A glutamate on one helix of the target lay beneath a loop of the binder, its carboxylate facing the loop's backbone. The target was the transcription antitermination protein NusB from Commensalibacter, and the binder was a nanobody of 119 residues. All structures and binding effects described here were computed rather than measured.

Target sequence: MNTNTQITQRPRTLTRIAIVQALFQWEQGTEKAANLIIEQFLLHRIDPQCNEEIYNDGKAYIPNVNLFKNIIQQFVHQHSEIDVILIKTLPKDWPLHRLDPVVRAILRAAITELLNDAKDPPTKVVINEYIDVTHAFCEGDESSLINGILDNISRQLRPENASSADQT

Starting nanobody: EVQLVESGGGVVQPGGSLRLSCAASGFDLEKYMMSWVRQAPGKGPEWVSRIIYLGAIKYYADSVKGRFTISRDNSKNTLYLQMNSLRPEDTALYYCARWDGESGRFDSSSQGTLVTVSS

This is the structural model for those sequences.
Amino acid sequence: MNTNTQITQRPRTLTRIAIVQALFQWEQGTEKAANLIIEQFLLHRIDPQCNEEIYNDGKAYIPNVNLFKNIIQQFVHQHSEIDVILIKTLPKDWPLHRLDPVVRAILRAAITELLNDAKDPPTKVVINEYIDVTHAFCEGDESSLINGILDNISRQLRPENASSADQT
Amino acid sequence: EVQLVESGGGVVQPGGSLRLSCAASGFDLEKYMMSWVRQAPGKGPEWVSRIIYLGAIKYYADSVKGRFTISRDNSKNTLYLQMNSLRPEDTALYYCARWDGESGRFDSSSQGTLVTVSS
Repeated sequence: MNTNTQITQRPRTLTRIAIVQALFQWEQGTEKAANLIIEQFLLHRIDPQCNEEIYNDGKAYIPNVNLFKNIIQQFVHQHSEIDVILIKTLPKDWPLHRLDPVVRAILRAAITELLNDAKDPPTKVVINEYIDVTHAFCEGDESSLINGILDNISRQLRPENASSADQT
Repeated sequence: EVQLVESGGGVVQPGGSLRLSCAASGFDLEKYMMSWVRQAPGKGPEWVSRIIYLGAIKYYADSVKGRFTISRDNSKNTLYLQMNSLRPEDTALYYCARWDGESGRFDSSSQGTLVTVSS
């Protein structure tokens, strides 16, 4: 067990949990504007009813506000393209709308992050973070499914050395 | 029949510009991620650029970033590569390729058009 690594990753995982919650709200609610969802979510984070993880009202719930804002804004801007990536990766007989809504939100958040520079954070780190997020929301086989989908998508978005020799 | 036919290659001086086109037939371009690949004489293929299905998201190799622009016009079923500030090391056979997400490989490509950058 690596306690130092787990301590460092928990703030980043908490931020990504909040991202998933915000994307779930984006889909399930009537408000679709990124800035309004972000403001509502940050205001709720300050709400005194937030308990044990809040030293002063939820400061610990979204440790990386910039990451939170950036991913929400990016997803809302690019959601059509992100959903096309998902649809093309899912099995043909498994439409996007049949996914559990929280699983869909996890995949949308993860793909949004994977669209960015592979150096910071690296692909494997992003995938592992969203597997950890999946464990926060789901008890069943969802982490294996999500891992397989994200691994496939990362290869589409961040191809290794082109295998043109294999294609010729 | 899936076909990709490219055009726009030629000889240009360093610092010049060229625009490559790749016309697709036999499939809807918008349903695929598309790439430009180049192969310099005596070298292996080098990925140059990729564009996602709707054209909003684009990726570039570091060697061409800031100088090359990939685009697509799905209504014309055509992919483009605008190449500016060309250098002698950009000399290569350029071809477009269709990405098959299921297999994780290119499953169709054009024959290629030669771009020569020389003074």

Residues are numbered sequentially along each chain, not by an antibody scheme. The glutamate was the target's E81, and it formed hydrogen bonds with the backbone of binder residues Y53, L54 and A56. Nearby, the binder's I57 and Y59 reached the target's L115, while its M33 and W99 rested against the target's Q156. Each design made substitutions in the parent, meaning the best nanobody up to that point, and was compared with it.

Against the starting parent, I to L at position 52 likely won on predicted binding. The isoleucine had packed against the target's E81 and I85, whereas the leucine kept only E81, and the nanobody shifted its pose. A lost contact does not explain a gain, though moving the side chain's branch away from the backbone may have let the loop settle better. L52 was carried forward.

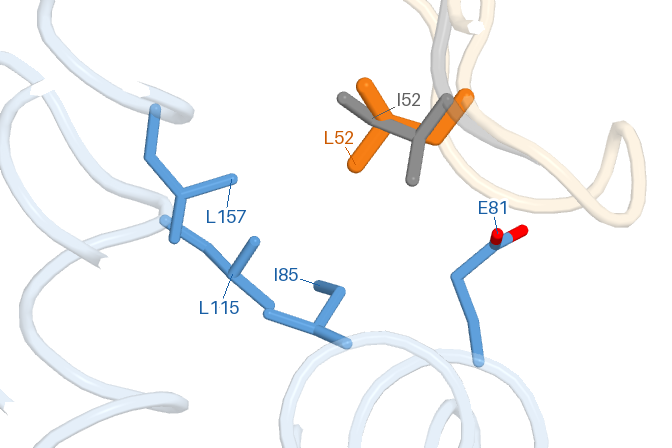
I to L at position 52, with the old side chain in gray, the new one in orange and target residues E81, I85, L115 and L157 in blue. Here and below, any dashes link polar atoms that lie close in one sampled model; a bond that most other predictions lack is treated as absent in the text.

For this binder, A to T at position 56 was predicted to help binding. Alanine had bonded to the target's E81 through its backbone alone. Threonine kept that bond and added one from its hydroxyl, a good donor for a carboxylate. Elsewhere, the binder's R50 gained a hydrogen bond to the backbone of the target's L157. T56 joined the parent.

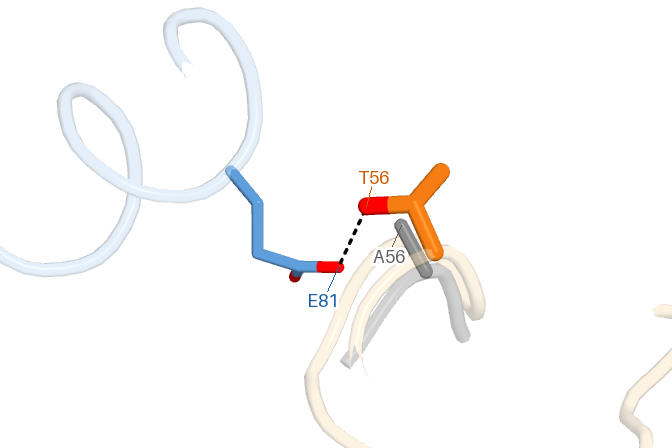
A to T at position 56, beside the target's E81.

With G to I at position 101 and F to R at position 106, the computed affinity came out behind the parent's. The glycine had grazed the target's R155 and Q156, and the phenylalanine had leaned on its Q167. Neither replacement found a lasting partner, and the binder's R50 lost its bond to the target's L157. Either substitution could have been responsible, and both were dropped.

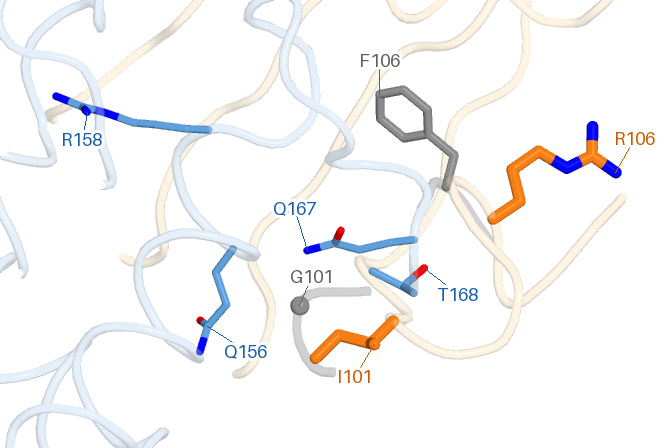
G to I at position 101 and F to R at position 106, with target residues Q156, R158, Q167 and T168.

Owing to M to P at position 33, the modelled complex weakened. Methionine had lain against the target's Q156, while proline made no stable contact. Proline was probably too short to span the gap, and its ring may also have constrained the backbone unfavorably. The parent kept M33.

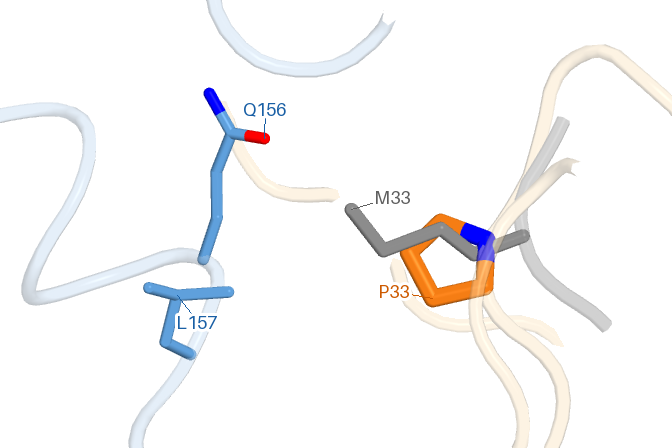
M to P at position 33, near the target's Q156 and L157.

With Y to K at position 53, the binder was predicted to underperform the parent by a wide margin. Tyrosine had covered the target's V84, I85 and K88 while its backbone bonded to E81. The lysine design could not be placed reliably on the target. A flexible, positive chain was plausibly a poor substitute for a ring on a hydrophobic patch bordered by another lysine, and it was not kept.

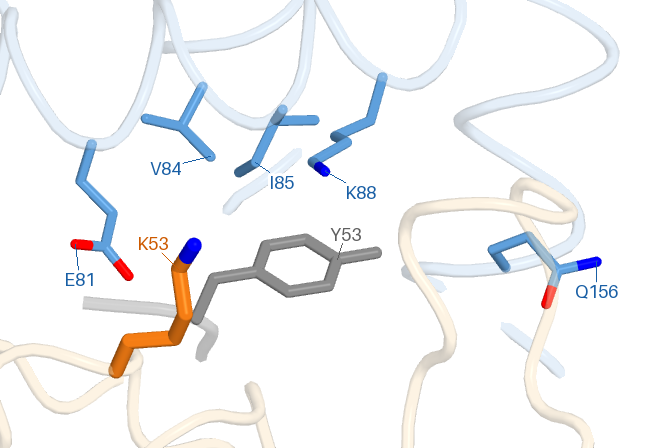
Y to K at position 53, with target residues E81, V84, I85, K88 and Q156.

Against the parent, L to W at position 54 likely lost heavily on predicted binding. Leucine had fitted against the target's S80, E81 and V84, but with tryptophan no dependable pose emerged. Both residues are hydrophobic, so the size or shape of the indole was the likelier problem. Leucine stayed.

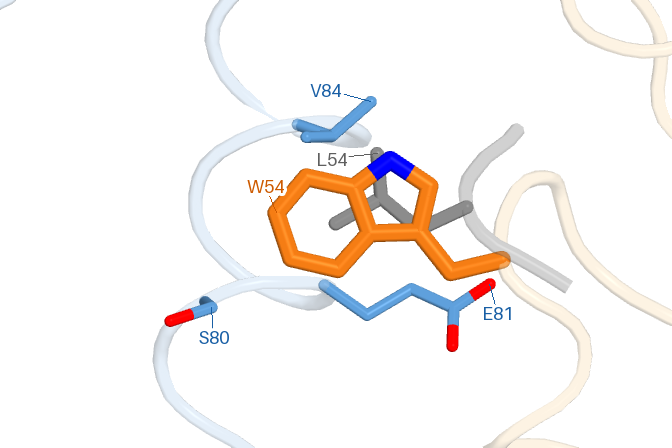
L to W at position 54, beside the target's S80, E81 and V84.

Together, L to H at position 52 and Y to N at position 53 were expected to hinder binding severely. In the parent, these positions had packed against the target's E81, V84, I85 and K88. With polar side chains at both, the model gave no trustworthy arrangement of the complex. The loss of nonpolar surface may have been the cause, but this design could not apportion the blame, and it was set aside.

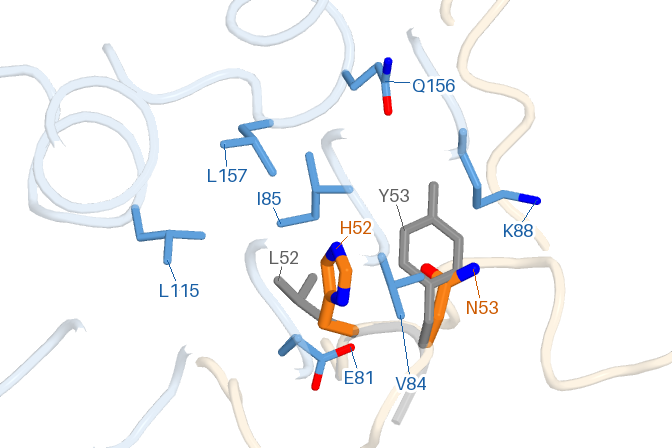
L to H at position 52 and Y to N at position 53, laid onto the parent's pose, with target residues E81, V84, I85, K88, L115, Q156 and L157.

The predicted affinity of the design with Y to T at position 53 and E to L at position 102 came out far behind the parent's. Its pose was uncertain. The binder's E102 had held no regular contact, so suspicion fell on removing the ring from the target's V84, I85 and K88, although neither substitution was tested alone. The parent was unchanged.

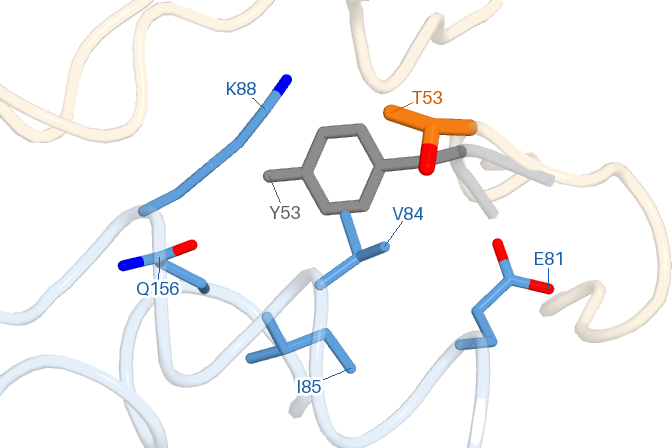
Y to T at position 53, with target residues E81, V84, I85, K88 and Q156.

After S to R at position 103, the modelled complex stayed about as strong as before. Neither serine nor arginine engaged the target consistently, which probably explained why so large a change in size and charge mattered so little. The parent retained serine.

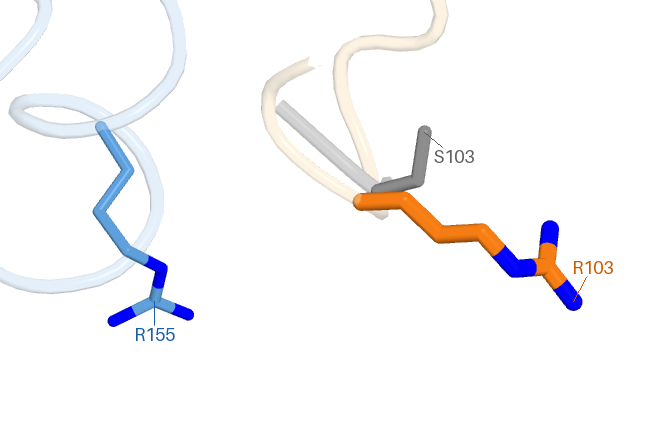
S to R at position 103, with the target's R155.

Carrying T to N at position 56 and I to E at position 57, the binder greatly underperformed the parent in the predictions. Threonine had bonded to the target's E81, and isoleucine had rested on its Q78, E81 and L115. The new design had no convincing pose. A negative charge beside E81 could have been repelled, but lost packing or the missing hydroxyl could also have contributed. Neither substitution was kept.

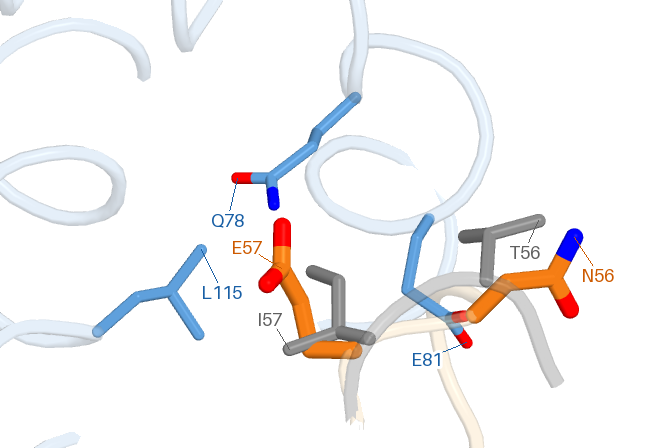
T to N at position 56 and I to E at position 57, laid onto the parent's pose, with target residues Q78, E81 and L115.

Set against the parent, K to D at position 31 likely won on computed binding. The parent's lysine had only brushed the target's K88, bringing like charges close together. Aspartate formed a salt bridge with that same residue, apparently turning a repulsion into an attraction. D31 was carried forward alongside L52 and T56.

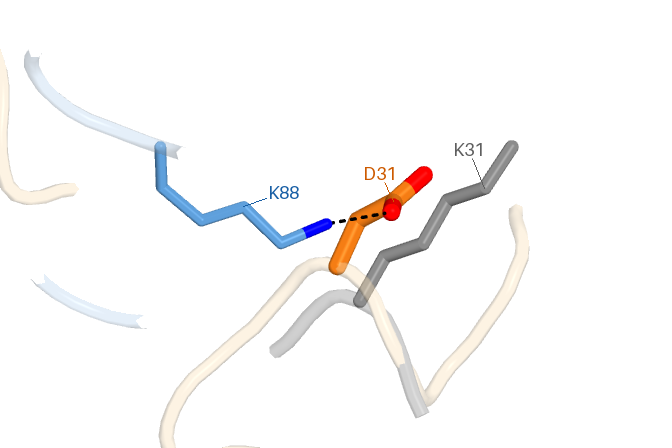
K to D at position 31, beside the target's K88.

In this new parent, Y to L at position 53 was predicted to hinder binding greatly. Leucine preserved the backbone bond to the target's E81 and the packing on V84 and K88. It lost I85, as well as a hydrogen bond that the tyrosine by now made to the target's Q156, and the binder's F106 left the target's Q167. Hydrophobicity alone seemed insufficient here, and tyrosine stayed.

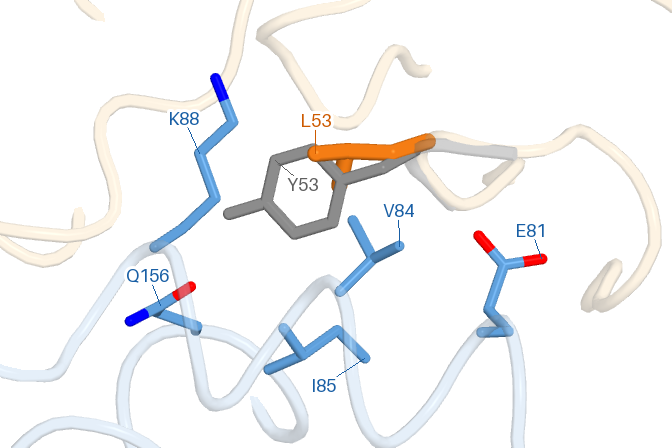
Y to L at position 53, with target residues E81, V84, I85, K88 and Q156.

With L to N at position 54, the expected affinity came out far behind the parent's. Asparagine added a side-chain hydrogen bond to the target's E81 but gave up S80 and V84. The pose shifted, creating some packing elsewhere while breaking the bonds from the binder's R50 and Y53 to the target's L157 and Q156, respectively. An extra polar bond apparently could not repay the loss of leucine's fit, and the design was dropped.

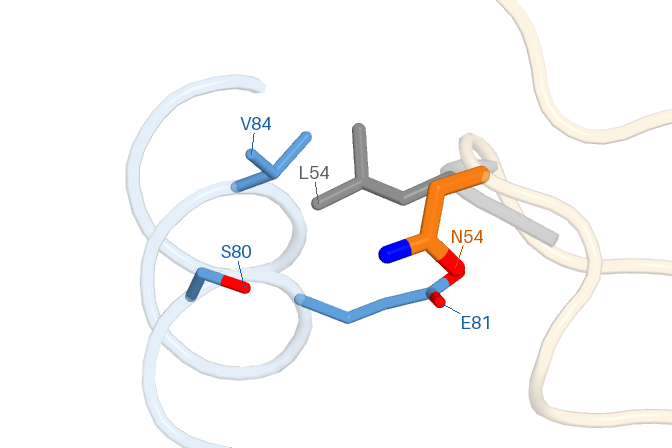
L to N at position 54, beside the target's S80, E81 and V84.

Owing to Y to A at position 53, the complex was predicted to weaken. Alanine retained only the backbone bond to the target's E81. The nanobody moved, so that its R50 bonded to the backbone of the target's R155 instead of L157, and its Y59 no longer packed against the target's L115. The penalty was smaller than with leucine, which the contacts did not readily explain. The parent stood.

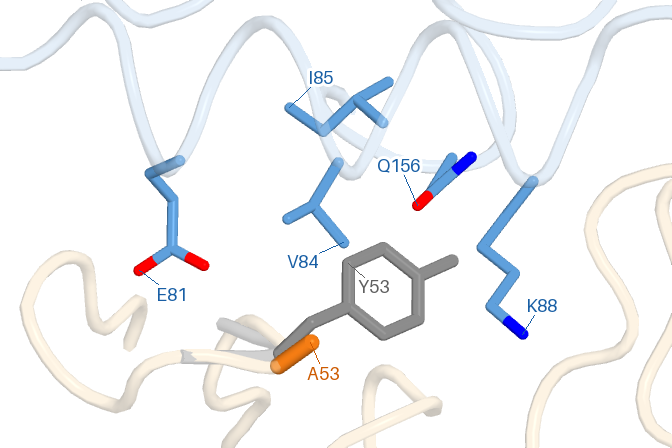
Y to A at position 53, with target residues E81, V84, I85, K88 and Q156.

With Y to H at position 53, the binder underperformed the parent in computed binding. Histidine held the backbone bond to the target's E81 and still touched V84, but missed I85, K88 and Q156. The binder's F106 also lost the target's Q167. The smaller ring seemed unable to cover the same span, and tyrosine was retained.

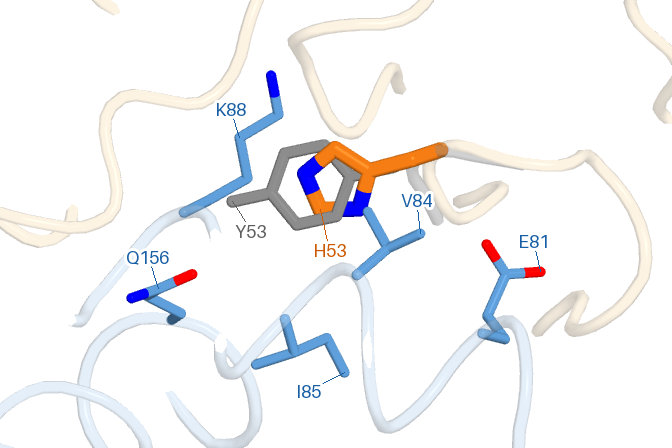
Y to H at position 53, with target residues E81, V84, I85, K88 and Q156.

Against the parent, M to I at position 33 with R to K at position 105 likely won on predicted binding. Isoleucine packed against the target's Q156 as methionine had, while lysine gave up arginine's marginal contact with the target's D166. Elsewhere, the binder's L52 gained packing on the target's L157, its W99 bonded to the backbone of the target's R155, and its E102 bonded to the target's N152, although its F106 left Q167. This side of the interface may have seated more closely, but neither substitution could be credited alone. Both were carried forward.

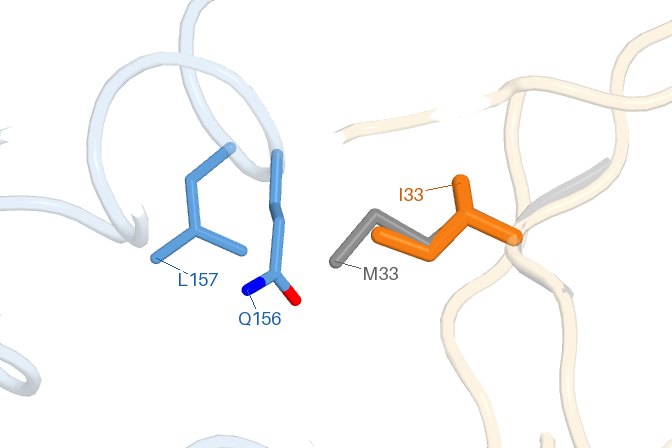
M to I at position 33, near the target's Q156 and L157.

For this binder, L to H at position 54 with W to E at position 99 sharply hindered modelled binding. Histidine stayed on the target's E81 but lost S80 and V84. Glutamate kept none of tryptophan's contacts with the target's R155, Q156 and P159. The pose changed, and the binder's I33 and Y53 both lost the target's Q156. With both sides of the interface disturbed at once, the effects could not be separated, and the pair was rejected.

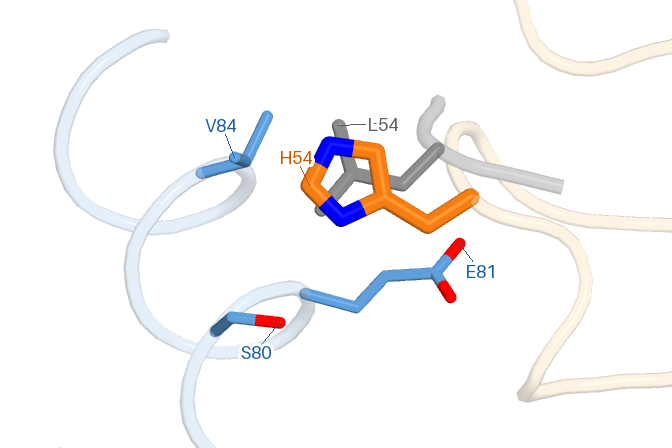
L to H at position 54, beside the target's S80, E81 and V84.

For L to H at position 52 alone, the predicted affinity came out far behind the parent's. Leucine had touched both E81 and L157 of the target, whereas histidine touched only E81. As the nanobody shifted, its I33 and Y53 lost the target's Q156, and its W99 lost the bond to the target's R155. A flat, polar ring probably suited this space less well than an aliphatic chain, and leucine stayed.

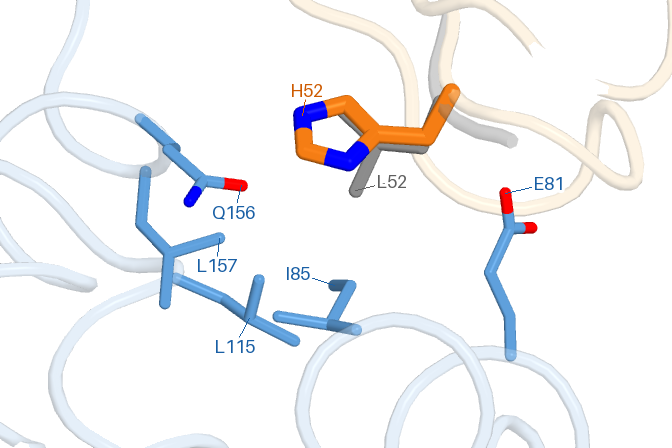
L to H at position 52, with target residues E81, I85, L115, Q156 and L157.

The best design overall combined K to D at position 31, M to I at position 33, I to L at position 52, A to T at position 56 and R to K at position 105. Its predicted binding was far better than that of the starting nanobody, and its interface was modelled with confidence.

Final nanobody: EVQLVESGGGVVQPGGSLRLSCAASGFDLEDYIMSWVRQAPGKGPEWVSRILYLGTIKYYADSVKGRFTISRDNSKNTLYLQMNSLRPEDTALYYCARWDGESGKFDSSSQGTLVTVSS

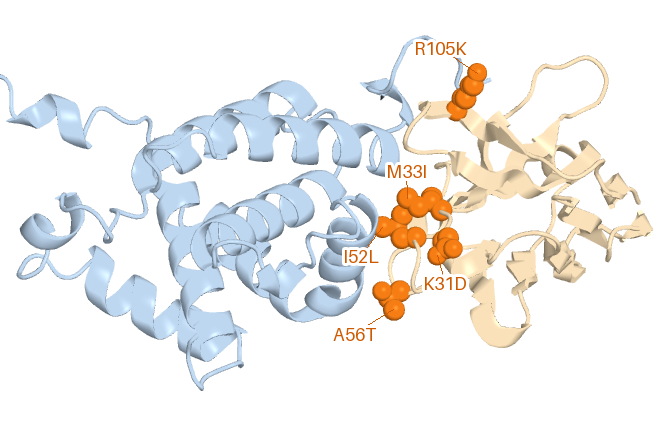
The whole final complex, with the target in pale blue, the binder in pale orange and the side chains that differ from the start as orange spheres.

The predictions favored a binder whose residues 52 to 57 wrapped around the target's E81, offering backbone hydrogen bonds and a threonine hydroxyl at position 56. That loop did best with leucines at positions 52 and 54, and with a tyrosine at 53 that covered the target's V84, I85 and K88 while bonding to Q156. The binder's I57 and Y59 extended the contact to the target's L115, and an acidic residue at position 31 suited the target's K88. Against the target's stretch from N152 to P159, the favored design presented nonpolar I33 and W99, supported by hydrogen bonds from R50 and E102.

The predictions disfavored every tested replacement of the binder's Y53, polar or oversized residues at position 54, histidine at 52 and proline at 33. Glutamate at position 57 or 99 also looked best avoided, although each appeared only alongside another substitution.